The binder covered a mostly helical surface of the Nitrosopumilus output domain-containing protein from Nitrososphaerota, where hydrophobic side chains lay among charged and polar ones. The design was a 122-residue nanobody, numbered here sequentially along its chain, as is the target.

Target sequence: MISDSQENIRKALISFVVERVLLDVGKLALDDVGDRLYKKYRCYFSDCYEHPEYLREILYEIFGDGYNSITAKIQKRLADLQEEKPIAGFLKVLCS

Starting nanobody: DVQLVESGGGSVQAGGSLRLSCAASGRSVSDFAMAWFRQAPGKEREFVVAITAITGSTSYADSVKGRFTISVDNAKDTVYLQMNSLKPEDTAVYYCAAFTLVSGSNGFEAYWGLGTQVTVSS

Predicted structure:
């Protein structure tokens, strides 16, 4: 069983990584993803850890065929944490 | 590296309020997931709340939801924790933490402040 503190650290780190990757693409891209997550799912970036499928759908809607470039950047930043099953699970859904 | 200095701790009666501050220097708070942890005597350090300075997205431990509010002032590189409706079980040393991922590391990097004591009397 994963401790509540460990899970919350993962949640915060995933939010940070997603937000940083999108900000590096552009402020408009970050804002567009955030707005769509809220309007469609009533979710924030902090919820992406628990709902990677929502993030994937929104990224595809915005970037089309280019969404793989975004998810690859997220995966690269999380590469050193992929041994953790929750992180591997998140990436498996996000990158599918 | 980032240096974190907490302030605002003290003693208060149950039901009272305190506001903690965490001043960051060396690097911008936007480079991190910022968080508060706490540690009561004889217990392990536990997560309280986190925020990203990029969008202000937050995540709270269940035990503090509705009572604690985290915020960030990017211009001052300072994170705040407003603690309302305090209970004796909130008594702890409160630590500010900054988390980031570093390329080539075996995990995340964590930076910690020295902590500030919060004591809640019944």
């Amino acid at each position: 069983m994963i401790s509540d503190s460990q899970e919350n650290i993962r949640k915060a780190l995933i939010s940070f990584v997603v937000e940083r990757v999108l900000l590096d693409v552009g402020k408009l891209a970050l804002d567009d993803v955030g707005d769509r997550l809220y309007k469609k799912y009533r979710c924030y970036f902090s919820d992406c850890y628990e709902h990677p499928e929502y993030l994937r759908e929104i990224l595809y809607e915005i970037f089309g065929d280019g969404y793989n470039s975004i998810t690859a950047k997220i995966q690269k930043r999380l590469a050193d944490l992929q041994e953790e099953k929750p992180i591997a699970g998140f990436l498996k859904v996000l990158c599918s | 590296d980032v240096q974190l200095v907490e302030s605002g701790g003290g003693s208060v009666q149950a039901g009272g309020s305190l506001r903690l501050s965490c001043a960051a220097s060396g690097r911008s708070v936007s480079d991190f997931a910022m968080a508060w942890f706490r540690q009561a005597p004889g217990k392990e350090r536990e997560f309280v709340v986190a925020i990203t300075a990029i969008t202000g997205s937050t995540s709270y431990a269940d035990s503090v939801k509705g009572r604690f509010t985290i915020s960030v002032d990017n211009a001052k590189d300072t994170v705040y924790l407003q603690m309302n409706s305090l209970k004796p079980e909130d008594t702890a040393v409160y630590y500010c933490a900054a988390f980031t991922l570093v390329s080539g590391s075996n995990g995340f990097e964590a930076y910690w402040g020295l902590g500030t004591q919060v004591t809640v009397s019944s």

At the outset, the nanobody's CDR1 reached target R20, while CDR2 lay across F16 and E19 and extended to S46. CDR3 and part of the framework covered I9, and CDR3 also met L13, V17 and L81. Every structure and outcome here was computed, with no affinity measurements behind them. Each variant was built on the best design so far, called the incumbent, and compared with it.

## A33N in CDR1

Swapped into the starting design, A33N severely impaired predicted binding. The binder's alanine had rested against target A12, and with asparagine there was no reliable pose to inspect. A larger, polar side chain may have been hard to bury in that spot.

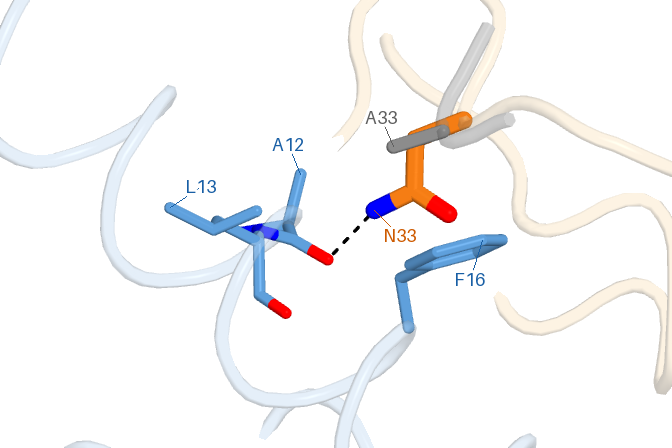
The A33N change beside target A12, L13 and F16, with the old side chain in gray, the new one in orange and target residues in blue. Throughout, dashed lines are the polar contacts of just the one model drawn; the text follows the consensus of the predictions, so the two can differ.

## A33V in CDR1

For A33V, the model expected binding to fall. Valine kept the contact with target A12 and added F16, but CDR2 suffered: T52 left target S15, and T55 and S57 each lost a hydrogen bond, to target E19 and S46 respectively. Since both polar and nonpolar replacements failed, space was probably the constraint.

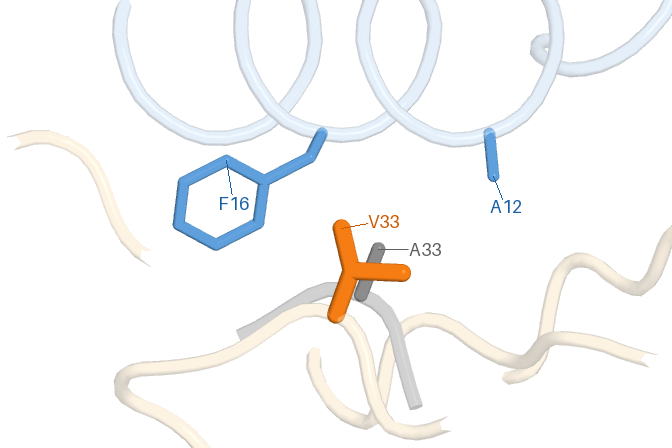
The A33V change with target A12 and F16.

## I54L in CDR2

The I54L variant was predicted to engage the target less strongly than the incumbent. Isoleucine had lain against target F16, E19 and R20, whereas leucine, which branches farther from the backbone, met L23 and L30.

Binder A33 and L101 picked up target F16, but A33 left A12, T52 left S15, and S30 lost its backbone hydrogen bond to R20. Binder D62 also came near the like-charged target D4. A difference in shape alone seemed enough to unsettle the interface.

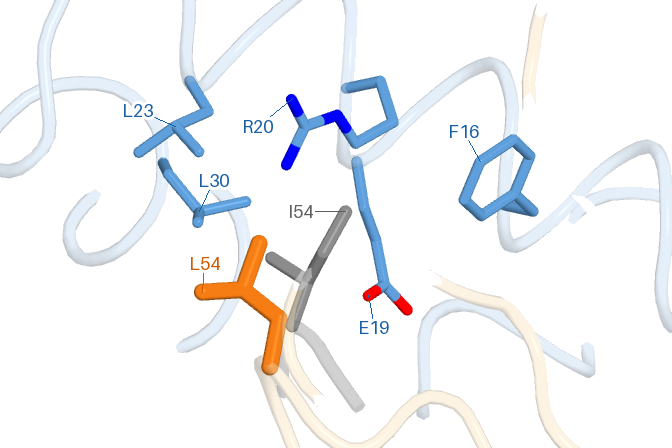
The I54L change among target F16, E19, R20, L23 and L30.

## F32M in CDR1

Introducing F32M weakened predicted binding. Both side chains only grazed target F16, yet neighboring binder S30 lost its backbone hydrogen bond to R20. The aromatic ring may have supported CDR1 in a way that flexible methionine could not.

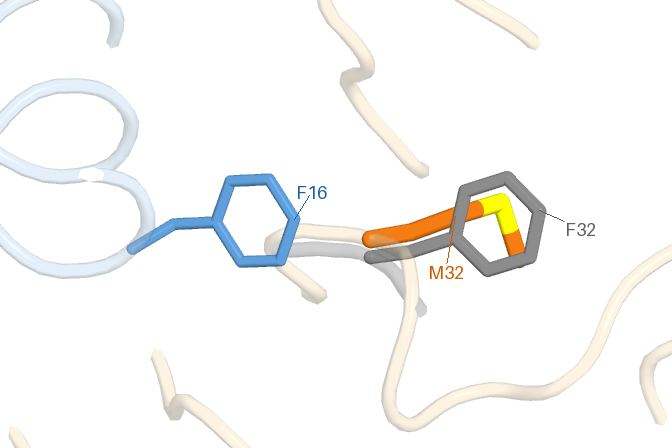
The F32M change near target F16.

## T100D and S105D in CDR3

With T100D and S105D together, modelled binding fell. Binder T100 had brushed target L13 and F16, while aspartate made no lasting contact. Position 105 stayed at the fringe of target D80, and binder S59 lost its contact with K11. Negative charge could be unwelcome beside either a hydrophobic patch or another carboxylate, but neither change was tested alone.

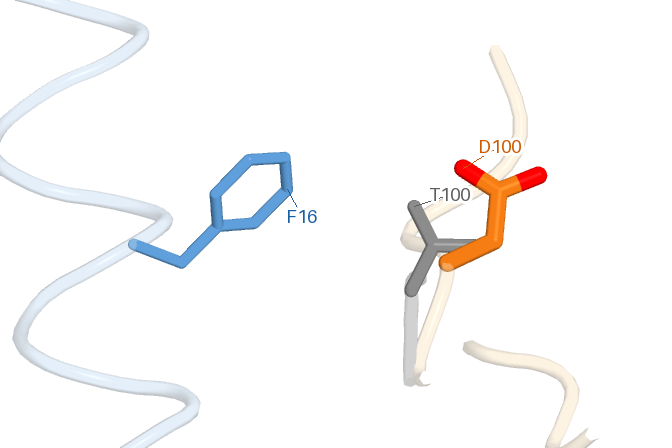
The T100D change near target F16.

## L101P in CDR3

The L101P variant bound more strongly than the incumbent in the prediction. Leucine had touched target V17 and L81; proline kept V17 and traded L81 for L13 and F16. Its compact ring probably sat more snugly against this hydrophobic helix face, and may also have stiffened the loop. This variant became the incumbent.

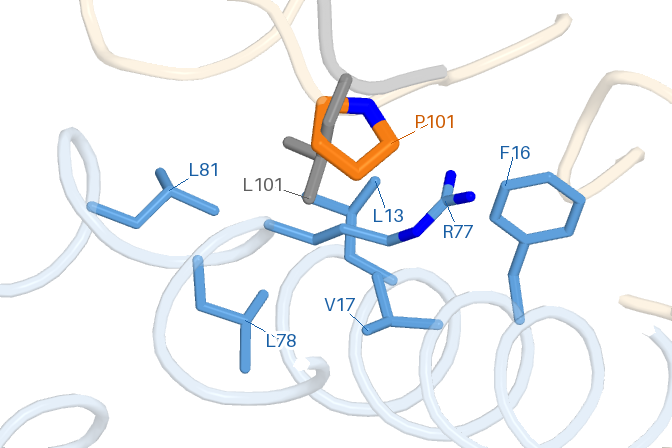
The L101P change among target L13, F16, V17, R77, L78 and L81.

## N106G in CDR3

Placed in the new incumbent, N106G left predicted binding essentially unaltered. Asparagine had only skimmed target L81, and glycine was similarly peripheral to D80 and L81. The side chain apparently contributed little, and the change was not kept.

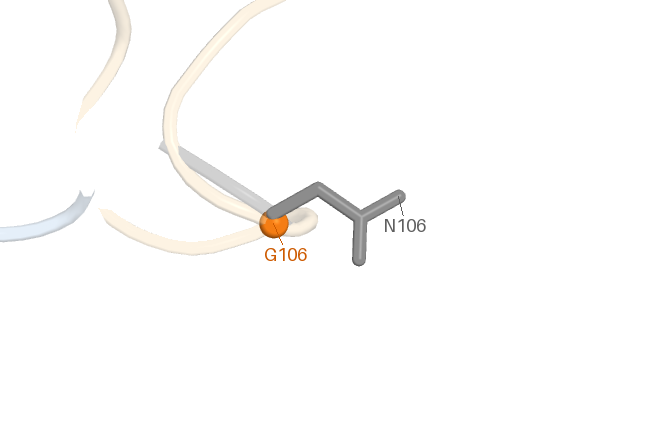
The N106G change, with no target residue close enough to be drawn.

## D31Y in CDR1

For D31Y, binding was expected to drop. The binder's aspartate had formed a salt bridge with target R20, while tyrosine made only glancing contact with R20 and F16. The ring evidently offered too little packing to replace the charge pair.

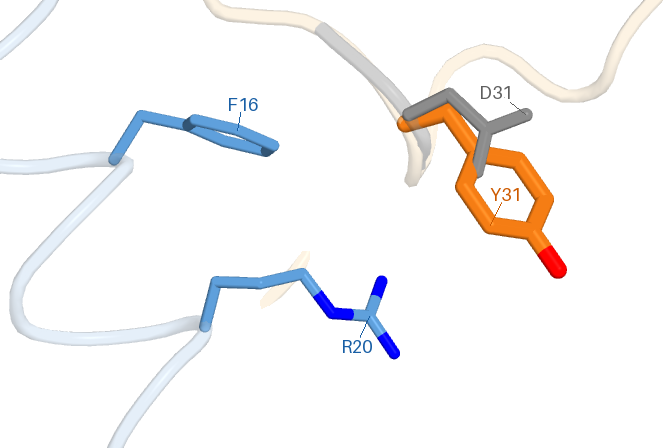
The D31Y change with target F16 and R20.

## S57W in CDR2

The S57W variant was predicted to bind far less strongly than the incumbent. Serine had hydrogen-bonded to both the backbone and side chain of target S46. Tryptophan kept one bond and spread across target A12, S15, Y44 and S46.

Meanwhile, binder T55 and T58 lost their backbone hydrogen bonds to target E19 and S46 respectively, and T52 left S15. The bulky ring likely pushed CDR2 out of position, costing more than its added contacts supplied.

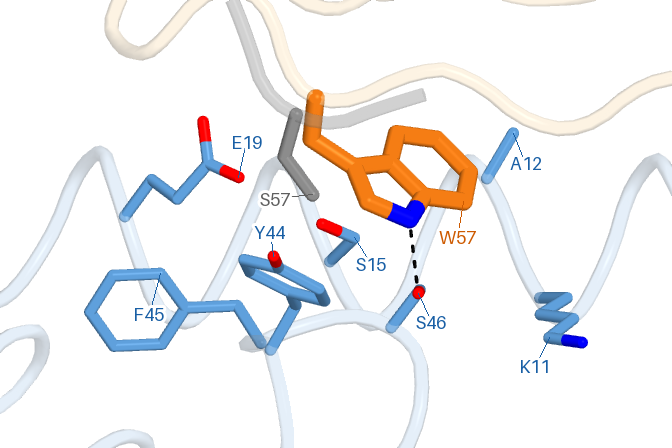
The S57W change with target residues including A12, S15, Y44 and S46.

## N106D in CDR3

Swapping in N106D made no real difference to computed binding. Like asparagine, aspartate hardly reached target L81. A backbone hydrogen bond appeared between binder framework R45 and target S5, without evident benefit, and the incumbent stayed.

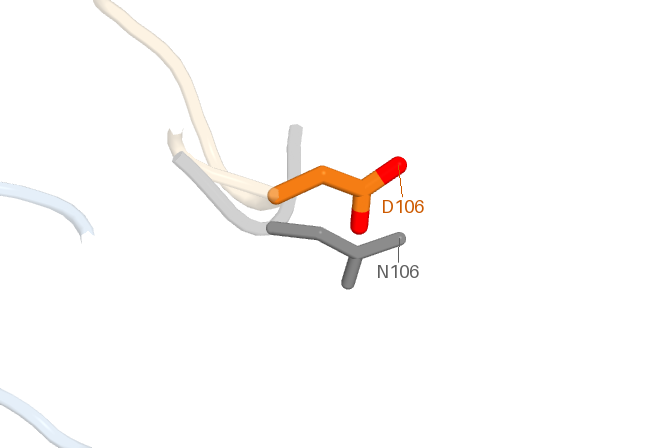
The N106D change, with no target residue near enough to appear.

## I54A in CDR2

For I54A, the model expected binding to fall sharply. Alanine gave up isoleucine's packing against target F16, E19 and R20, retaining only a faint touch on R20 and L23. Binder F47 and T55 lost backbone hydrogen bonds to target S5 and E19 respectively, and T52 left S15.

New contacts from binder A33 to target F16, and from F37 and R45 to S5, did not compensate. A methyl group was probably too small to seat the loop.

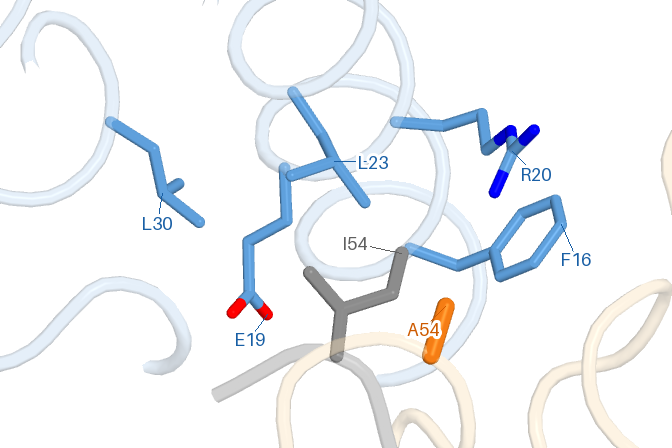
The I54A change among target F16, E19, R20, L23 and L30.

## S103R in CDR3

The S103R variant engaged the target about as strongly as the incumbent in the model. Serine had grazed target D80, and arginine loosely approached K76, A79 and D80. Despite the opposite charge on D80, no salt bridge formed. The change was not carried forward.

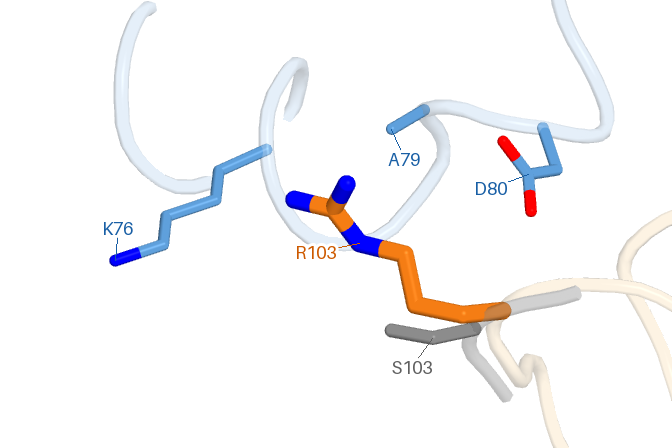
The S103R change near target K76, A79 and D80.

## I54L in CDR2, with P101 present

Added to the proline-containing incumbent, I54L again impaired predicted binding. Leucine kept target E19 this time, but still exchanged F16 and R20 for L23 and L30. No contacts were lost elsewhere, which pointed to the local fit of the side chain itself.

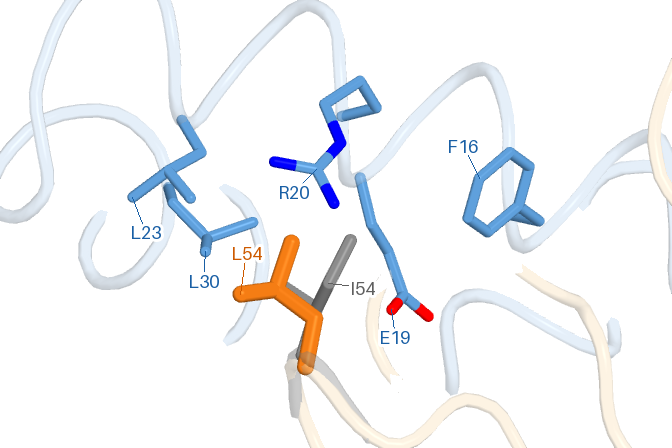
The I54L change with target F16, E19, R20, L23 and L30.

## I54T in CDR2

With I54T, modelled binding declined. Threonine shares isoleucine's branching near the backbone but is shorter and polar, and it packed only against target E19. Binder T55 and S57 each lost a hydrogen bond, to target E19 and S46 respectively, though F37 and R45 gained contacts with S5. All three replacements had lost F16, suggesting that this position needed isoleucine's shape and hydrophobic reach together.

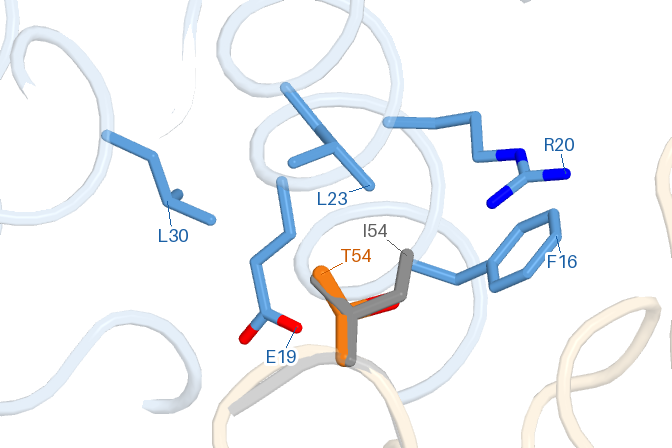
The I54T change beside target F16, E19, R20, L23 and L30.

## S30I in CDR1 and V102S in CDR3

The variant carrying S30I and V102S was predicted to bind more strongly than the incumbent. Binder position 30 lost its backbone hydrogen bond to target R20, and isoleucine only brushed F16 and R20. Position 102 remained marginal to target D80. Elsewhere, binder R45 gained a backbone hydrogen bond to target S5, while G104 lost one to D80.

These contacts did not explain the gain, and neither change could be credited alone. Both entered the incumbent.

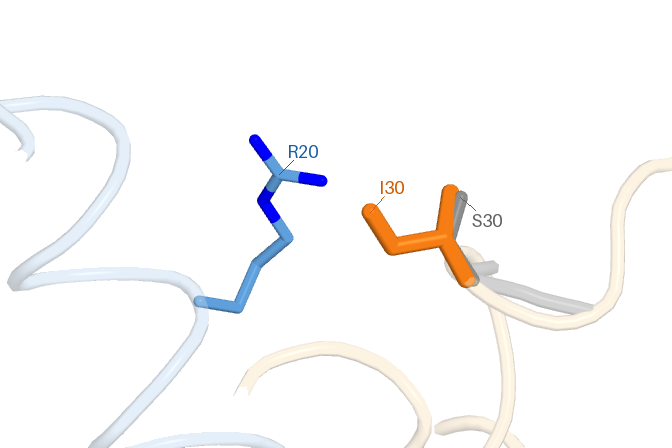
The S30I change beside target R20.

## P101T in CDR3

Swapped into that design, P101T boosted predicted binding. Proline had packed against target L13, F16 and V17. Threonine kept L13 and met target R77, forming hydrogen bonds that involved the backbones of both residues. Unlike proline, threonine has a backbone NH and a hydroxyl to donate, so it may have combined a compact fit with polar anchoring.

Binder F108 also gained a backbone hydrogen bond to target D80, and the D31–R20 salt bridge and S59–K11 contact returned, although F99 left L13. The change was kept.

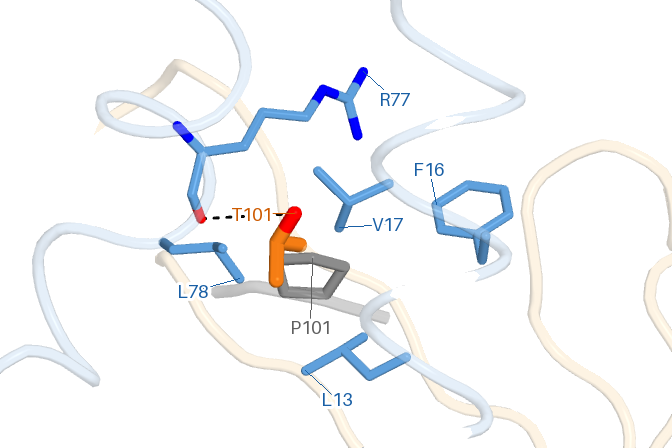
The P101T change among target L13, F16, V17, R77 and L78.

## What the predictions favored

The best design carried S30I, L101T (by way of proline) and V102S. Its predicted binding was far better than the starting design's, with a confidently modelled interface.

Final nanobody: DVQLVESGGGSVQAGGSLRLSCAASGRSVIDFAMAWFRQAPGKEREFVVAITAITGSTSYADSVKGRFTISVDNAKDTVYLQMNSLKPEDTAVYYCAAFTTSSGSNGFEAYWGLGTQVTVSS

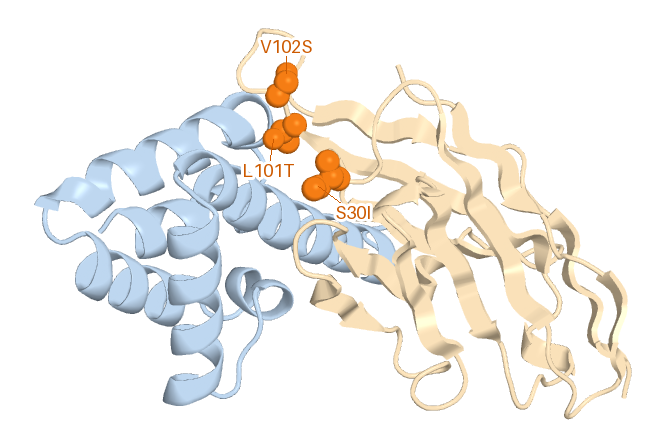
The final complex, with the target in pale blue, the binder in pale orange and side chains that differ from the start as orange spheres.

The predictions favored a closely fitted CDR2: isoleucine at binder position 54 against target F16 and its neighbors, threonines at 52 and 55 bonding to E19, and a small serine at 57 bonding to S46. In CDR1, they favored alanine at 33 over target A12, phenylalanine at 32, and aspartate at 31 opposite R20.

At 101, compact side chains touching target L13 beat leucine, and threonine, which also bonded to R77, did best. Binder F37, F99 and F108 covered target I9 and F47 met S5 and N8, although none of these was varied. Peripheral positions 103 and 106 tolerated the changes tried without benefiting.

The changes to avoid, by these predictions, were added bulk at 33 or 57, a shorter or differently branched side chain at 54, methionine at 32, tyrosine in place of the charge at 31, and paired aspartates at 100 and 105.